Substitutions in a nanobody against a Nitrosomonas SCO family protein

The target is an SCO family protein from an unclassified Nitrosomonas, possibly just one domain of it: MMRKVTLSLLLGLISLVSITTQASAVDAQLENRLERARNYFGDDLLIDQNGVSHRFVSDLLSQHVVLINVIFTHCQDACPMQTQKLQTVRKQLGAHFGSQIAFLSLSVDPTRDDPVALKTFAEKQQANIPGWWFLTANEAIMARILGRLNQWTDDPNNHSTLLIAGSARNAHWVKLRPDSSPERIVADLLRLTGQ

The starting binder is a nanobody: QVQLQESGGGLVQAGGSLRLSCAASRSIFNADSINWYRQPPGMQRELVATIIRDGSAYYADSVKGRFTISRDRARNTVYLQMNSLKPEDTGVYYCNANRKLPGGFGYEEYWGQGTQVTVSS

This is the structural model for those sequences.
């Protein structure tokens, strides 16, 4: 009787230690992935269309599954058209948008794209909504971040229309074709949330 | 209660100057951004200038070099100094503030009642 009770207590203690060790290993893996993202992208402050500053990794990438596109406010056709397509994606995401999933529209023309220019652009597209950030910084910062995304160009008119979706928490990034249907983009984003 | 109140509008000749004031309640003065919009006659409201929490200021292209936004922390007031005024600057000028909601994605938005600016040729 005492042998069976003692063995059960030891097995219970071993199980508790194993659970604690697994949680610590998962936390360490998450911290390592986030540190790698901070080291790769930097953690510079960007400013959004409403004048709010965000750390690129600590405040944005670490907190959300993101869809990233590249814009500049003097883009006459392609950027407004892509932004309207992303409105369709946003609407189809429903409650997932503005919680698990956020949109980051990054300026490739930061010398002209200040918060006023970004807000004016977003308002014309009805995209100045919670969870959709239009972001700028100084040229050195934007060139570094966009360079790490392979999206920087000296001539904004030559920027890629590629969409980038990903999770820094899961270290999972995908490139999406700009001609993908809204439904395919939604499916890819939901898959990244672990759905 | 009025949380933003504009004043200082009026009639001015082209080439003249005018200073608008936006008095803010204490809780709103520390918003993430305080903005000036204008609505020209028969047109949509347009963003003119922004001042953010750290004091940095930004302007629409149409007013750069002529308009200056600033704040007086002692009076909880934001100013728009408008120089070299043109007839095209005519409109109702609105003060606006955006305050980020804690832990969320949204912003609280506040509007003043507006002040008329008329620039005669």
């Amino acid at each position: 009787m005492m042998r069976k009770v003692t063995l059960s207590l030891l097995l219970g203690l071993i199980s508790l230690v194993s659970i604690t060790t697994q949680a610590s290993a998962v936390d360490a893996q998450l911290e390592n992935r986030l540190e790698r993202a901070r080291n790769y992208f930097g953690d510079d402050l960007l400013i959004d269309q409403n004048g709010v500053s965000h750390r690129f990794v600590s405040d944005l990438l670490s907190q959300h599954v993101v869809l990233i596109n590249v814009i500049f406010t003097h883009c006459q056709d392609a950027c407004p058209m892509q932004t309207q397509k992303l409105q369709t994606v946003r609407k189809q995401l429903g409650a997932h948008f503005g919680s698990q999933i956020a949109f980051l529209s990054l300026s490739v023309d930061p010398t002209r794209d200040d918060p006023v220019a970004l807000k004016t652009f977003a308002e014309k597209q009805q995209a100045n909504i919670p969870g959709w950030w239009f972001l700028t910084a100084n040229e050195a910062i934007m060139a570094r971040i966009l360079g790490r995304l392979n999206q920087w160009t000296d001539d904004p008119n030559n920027h890629s229309t590629l969409l980038i979706a990903g999770s820094a928490r899961n270290a999972h990034w995908v490139k999406l074709r700009p001609d993908s249907s809204p439904e395919r983009i939604v499916a890819d984003l939901l898959r990244l949330t672990g759905q | 209660q009025v949380q933003l109140q504009e004043s200082g509008g009026g009639l001015v000749q082209a080439g003249g100057s005018l200073r608008l004031s936006c008095a803010a309640s204490r809780s709103i003065f520390n918003a993430d951004s305080i903005n000036w919009y204008r609505q020209p006659p028969g047109m949509q409201r347009e963003l003119v200038a922004t001042i953010i929490r750290d004091g940095s200021a930004y302007y629409a292209d149409s007013v750069k070099g002529r308009f200056t936004i600033s704040r007086d922390r002692a009076r909880n007031t934001v100013y728009l100094q408008m120089n070299s005024l043109k007839p095209e600057d005519t409109g109702v000028y609105y003060c606006n503030a955006n305050r980020k909601l804690p832990g969320g994605f949204g912003y609280e938005e506040y509007w003043g009642q507006g002040t008329q600016v008329t620039v005669s040729s």

At the site, binder CDR1 and CDR2 meet the target stretch from Asn50 to Val52, and CDR3 reaches from there toward target Pro130 and Trp133. Binder Tyr37, Leu47 and Tyr58 face the largely helical target segment from Asp114 to Glu123. Residues are numbered sequentially along each chain, without an antibody scheme. All structures and binding changes here are computed, and none is confirmed by measurement. Each design is built on the baseline, the best design so far.

With tyrosine in place of Asp32 in CDR1, predicted binding falls below the baseline. The aspartate rests against target Val52, whereas the tyrosine finds no lasting contact. The binder shifts, and its Ser33 trades a hydrogen bond to the backbone of target Asn50 for one to target Ser53. The ring may be too bulky here.

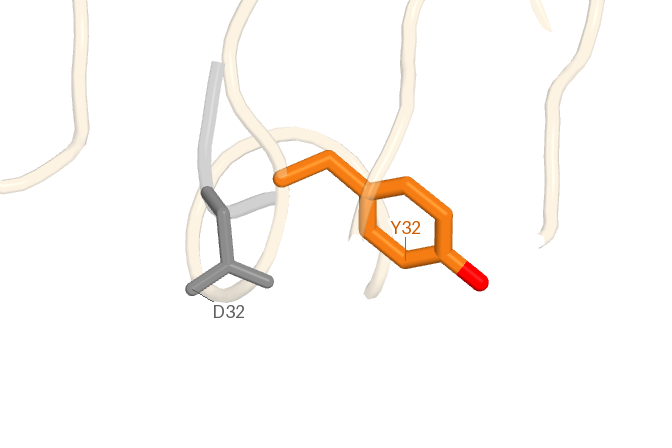
Tyrosine in place of Asp32, with the old binder overlaid on the new pose and no target residue near enough to draw; close-ups show old side chains gray, new ones orange and target residues blue. These views use one predicted model apiece and draw its polar contacts as dashes; the text goes by what most predictions agree on, which may be fewer bonds.

Phenylalanine in place of Tyr107 in CDR3 improves predicted affinity. The tyrosine hydrogen-bonds to target Asp48 and lies against Asn50 and Val52. Lacking the hydroxyl, phenylalanine only grazes target Asn50 and Asn128 to Pro130, and binder Glu109 comes near the like-charged target Glu123. These contacts do not explain the gain, but this design becomes the baseline.

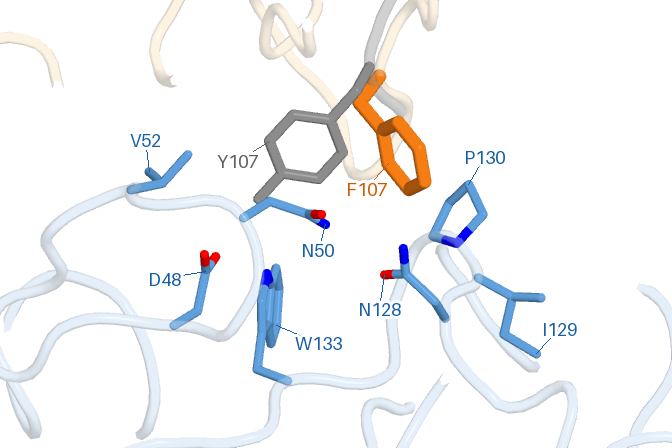
Phenylalanine in place of Tyr107, near target Asp48, Asn50, Val52 and Pro130.

Once leucine stands in place of Phe107, binding is expected to stay level. Leucine settles against target Asn50, and binder Glu109 is no longer close to target Glu123. The position seems not to need an aromatic ring. The baseline keeps phenylalanine.

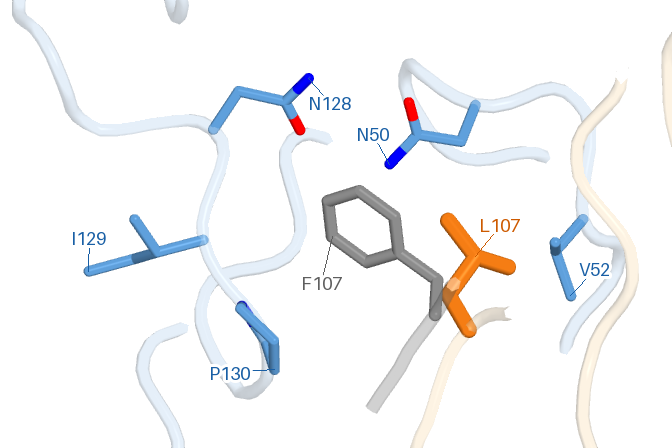
Leucine in place of Phe107, near target Asn50, Val52 and Pro130.

The design with asparagine in place of Asp32 is predicted to bind far more weakly than the baseline. The side chain keeps its size but loses its charge, and now only brushes target Val52. The pose shifts, and binder Ile52 leaves target Gly51. Even a conservative substitution can apparently unsettle a neighboring loop.

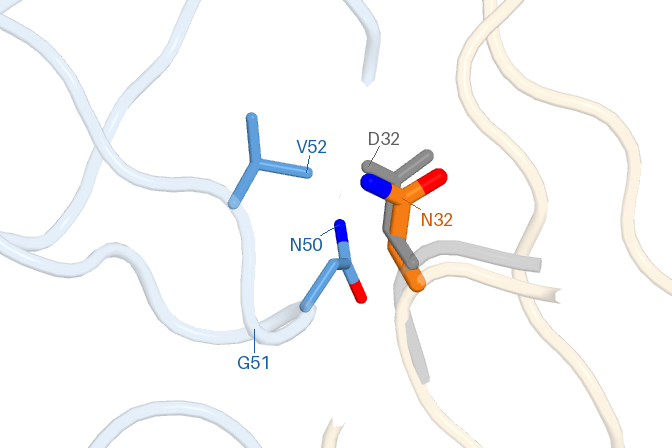
Asparagine in place of Asp32, beside target Asn50, Gly51 and Val52.

With asparagine in place of Asp32 and tyrosine in place of Phe107, predicted binding drops far below the baseline. The contacts give no warning: the asparagine lies against target Val52, and the tyrosine hydrogen-bonds to target Asn50. Each residue has already fared worse than its baseline counterpart, so both may contribute.

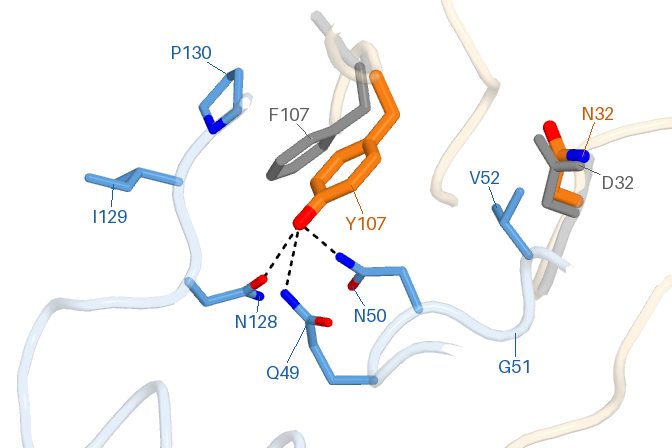
Asparagine in place of Asp32 and tyrosine in place of Phe107, near target Asn50, Val52 and Pro130.

Leucine in place of Asp32 greatly weakens predicted affinity. A hydrophobic side chain might seem a natural partner for target Val52, which the aspartate touches, but the modelled binder finds no reliable placement, so its contacts cannot be read.

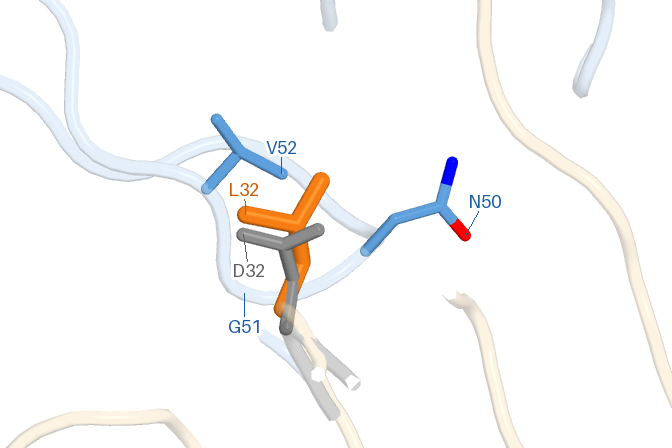
Leucine in place of Asp32, overlaid on the earlier design's pose, beside target Asn50, Gly51 and Val52.

With alanine in place of Asp32, binding is expected to match the baseline. The small side chain gives up target Val52, and the binder adopts a different pose. Aspartate is therefore not indispensable, although this tie may reflect another way of docking. The baseline keeps Asp32.

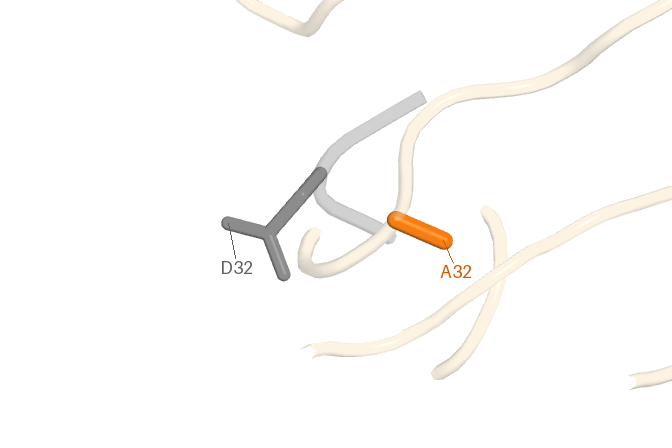
Alanine in place of Asp32, with the old binder overlaid on the new pose and no target residue near enough to draw.

The design with serine in place of Ile52 in CDR2 and the baseline are predicted to bind about equally. Isoleucine covers target Ile47 and Gly51, while serine meets target Leu45 in a shifted pose. Binder Ser33 and Asn35 now hydrogen-bond to the backbone of target Gly51, perhaps offsetting lost contacts with target Asn50, Val52 and Lys119. Isoleucine stays.

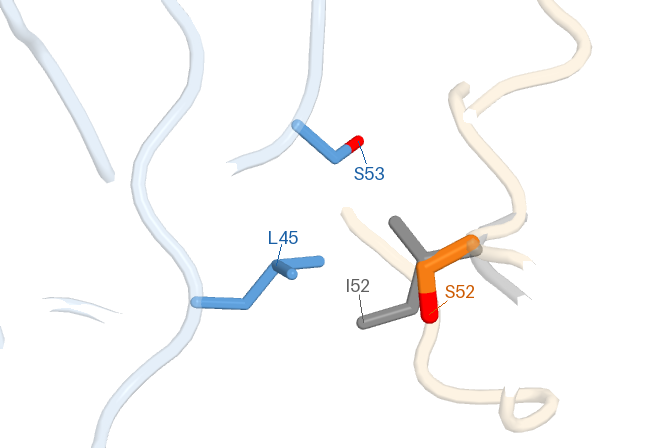
Serine in place of Ile52, with the old binder overlaid on the new pose, near target Leu45 and Ser53.

With valine in place of Tyr58 and leucine in place of Phe107, predicted binding is far down. The tyrosine ring spreads over target Asp114, Pro115 and Val116, and the new design has no dependable pose. Since the leucine alone is neutral, suspicion falls on valine, probably too short to cover that patch.

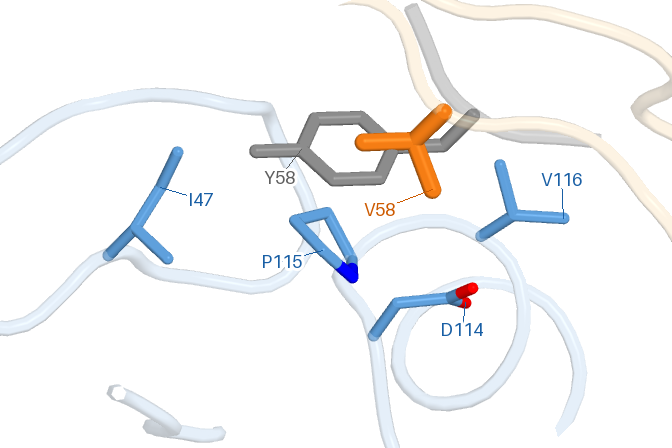
Valine in place of Tyr58, near target Ile47, Asp114, Pro115 and Val116.

Threonine in place of Ser33 weakens predicted affinity. Serine hydrogen-bonds to the backbone of target Asn50, whereas threonine bonds to that of target Ser53 in a different pose. The extra methyl group may fit poorly in the original arrangement.

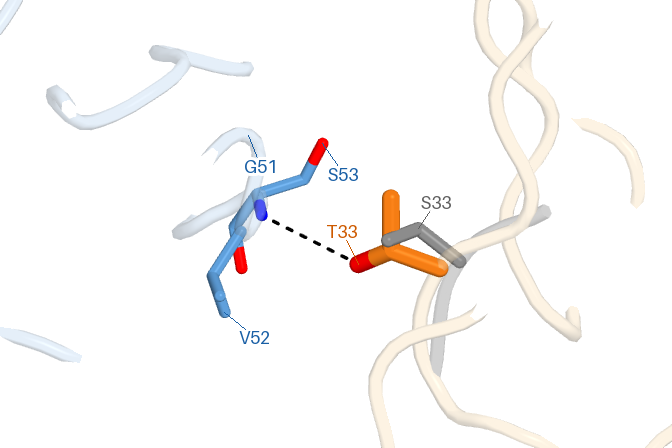
Threonine in place of Ser33, with the old binder overlaid on the new pose, near target Gly51, Val52 and Ser53.

Given tryptophan in place of Tyr58 and methionine in place of Phe105, binding is expected to decrease sharply. Tryptophan sits on target Ile47, away from the Pro115 patch. Methionine retains target Gly98 and Trp133 and adds Pro130, but loses His64 and Ser99. As the pose shifts, binder Ser33 and Tyr37 lose their hydrogen bonds to target Asn50, Lys119 and Glu123. Neither substitution can be blamed alone.

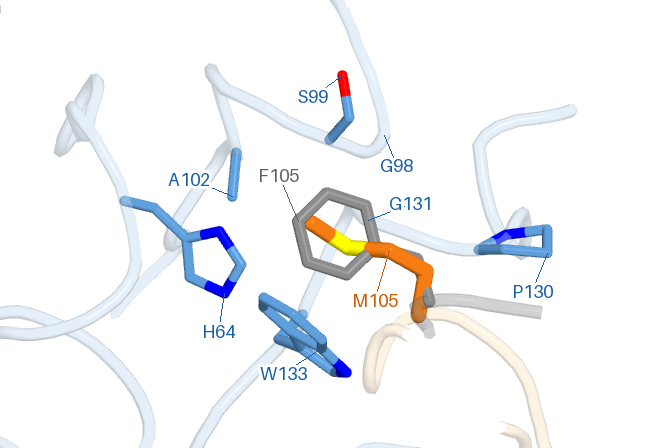
Methionine in place of Phe105, among target His64, Gly98, Pro130 and Trp133.

The design with valine in place of Asn96 and methionine in place of Phe107 is predicted to bind more tightly than the baseline. Valine gives up a faint contact with target Lys119, and flexible methionine lies against target Asn50. Binder Asn98 gains a hydrogen bond to target Lys119, binder Phe105 reaches target Ala102, and binder Glu109 is no longer near target Glu123. CDR3 may be better seated, though the credit cannot be divided. Both substitutions enter the baseline.

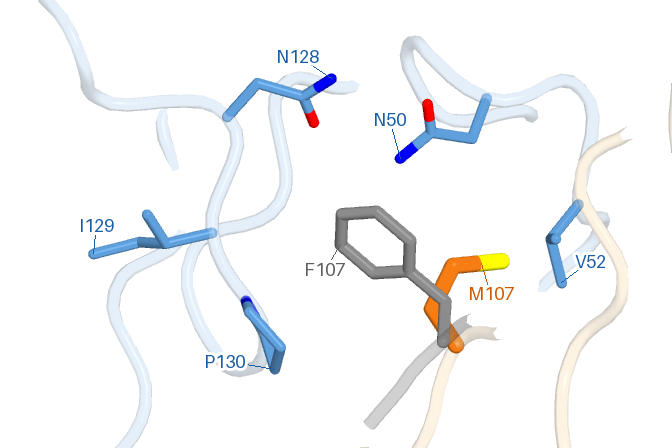
Methionine in place of Phe107, near target Asn50, Val52 and Pro130.

With asparagine in place of Ser33, predicted binding falls steeply. The hydrogen bond to the backbone of target Asn50 survives, but binder Lys100 leaves target Val52 and binder Phe105 leaves target Ala102. Taken with threonine, this suggests little room for anything larger than serine.

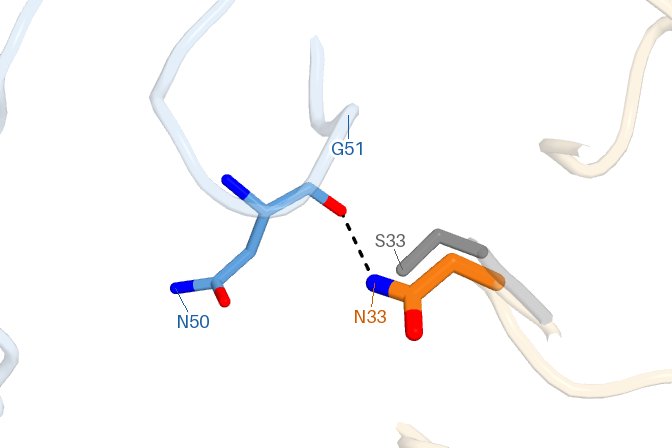
Asparagine in place of Ser33, beside target Asn50 and Gly51.

Serine in place of Thr50 in CDR2 lowers predicted affinity. Both residues only skim target Val116, so the contacts do not account for the loss. The branched threonine may help support the binder's own strand.

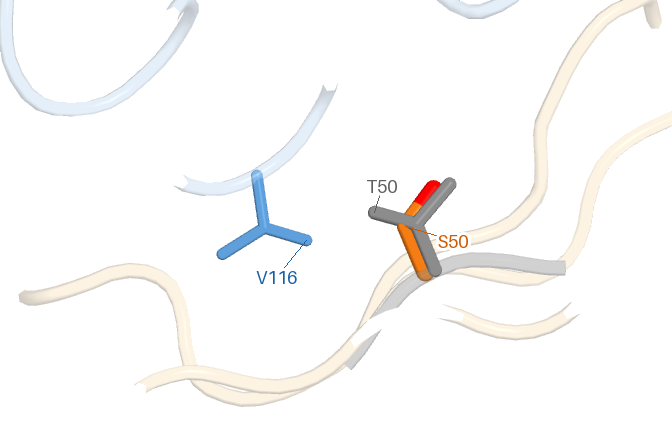
Serine in place of Thr50, near target Val116.

Once tyrosine stands in place of Asn98 in CDR3, binding is expected to increase. Both residues lie against target Asn50, but tyrosine lacks the hydrogen bond to target Lys119, and binder Met107 loses its own contact with target Asn50. A broad ring may cover that residue well enough to outweigh these losses. This design becomes the baseline.

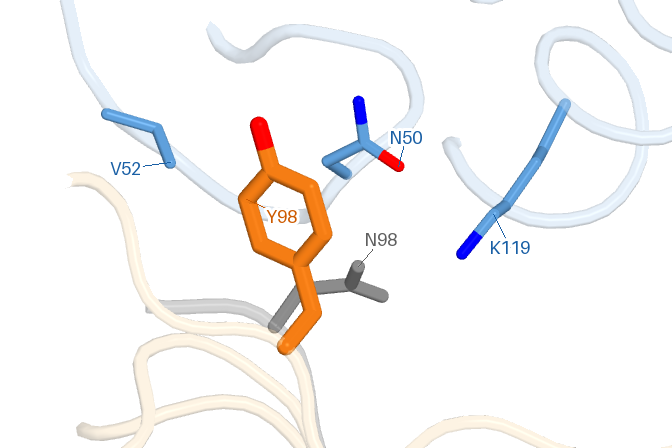
Tyrosine in place of Asn98, near target Asn50, Val52 and Lys119.

The design with valine in place of Ile52 and histidine in place of Tyr58 is predicted to bind far more weakly than the baseline. The pose is different, and neither smaller side chain stays in contact, giving up the packing on target Ile47, Gly51 and the Pro115 patch. Their separate effects are unknown.

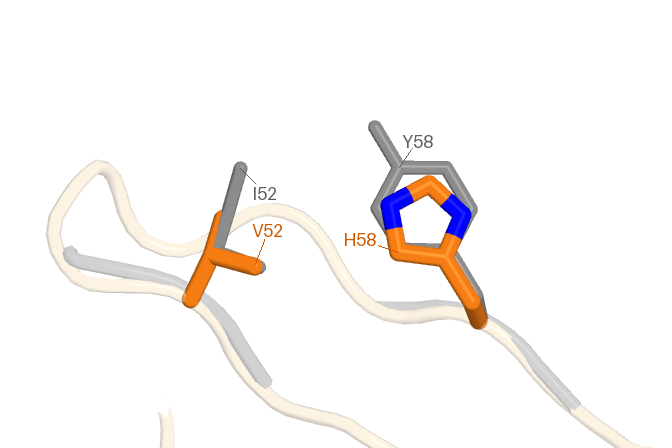
Valine in place of Ile52 and histidine in place of Tyr58, with the old binder overlaid on the new pose and no target residue near enough to draw.

The best design carries Val96, Tyr98 and Met107. It has a confidently modelled interface and is predicted to bind far better than the starting nanobody: QVQLQESGGGLVQAGGSLRLSCAASRSIFNADSINWYRQPPGMQRELVATIIRDGSAYYADSVKGRFTISRDRARNTVYLQMNSLKPEDTGVYYCVAYRKLPGGFGMEEYWGQGTQVTVSS

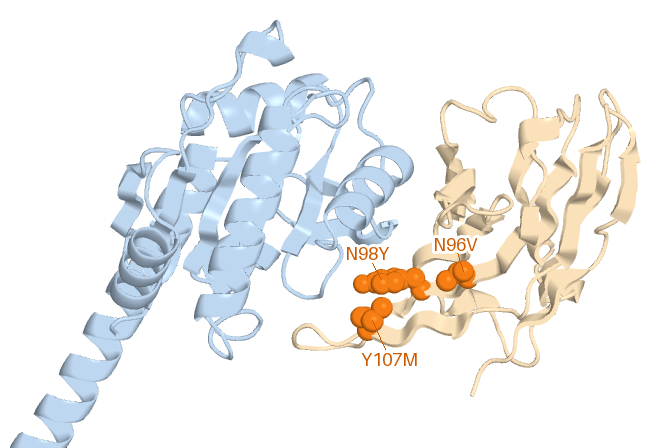
The final complex, with the target pale blue, the binder pale orange and side chains that differ from the start as orange spheres.

For this target, the predictions favor aspartate at binder position 32 against target Val52, a small serine at 33 bonding to the backbone of target Asn50, and threonine at 50. They favor Tyr58 over the target's Pro115 patch, since every design replacing it fares far worse, though always alongside another substitution. Binder Tyr37 on target Glu123, Leu47 on Val116 and Lys119, Ile52 on Ile47 and Gly51, Lys100 on Val52, and Phe105 near Trp133 complete the interface, without being shown to be essential.

The predicted gains lie in CDR3: tyrosine at 98 against target Asn50 and a nonpolar side chain at 107, best as methionine paired with Val96. The predictions argue against tyrosine, leucine or asparagine at 32, threonine or asparagine at 33, and keeping a hydrogen bond for its own sake.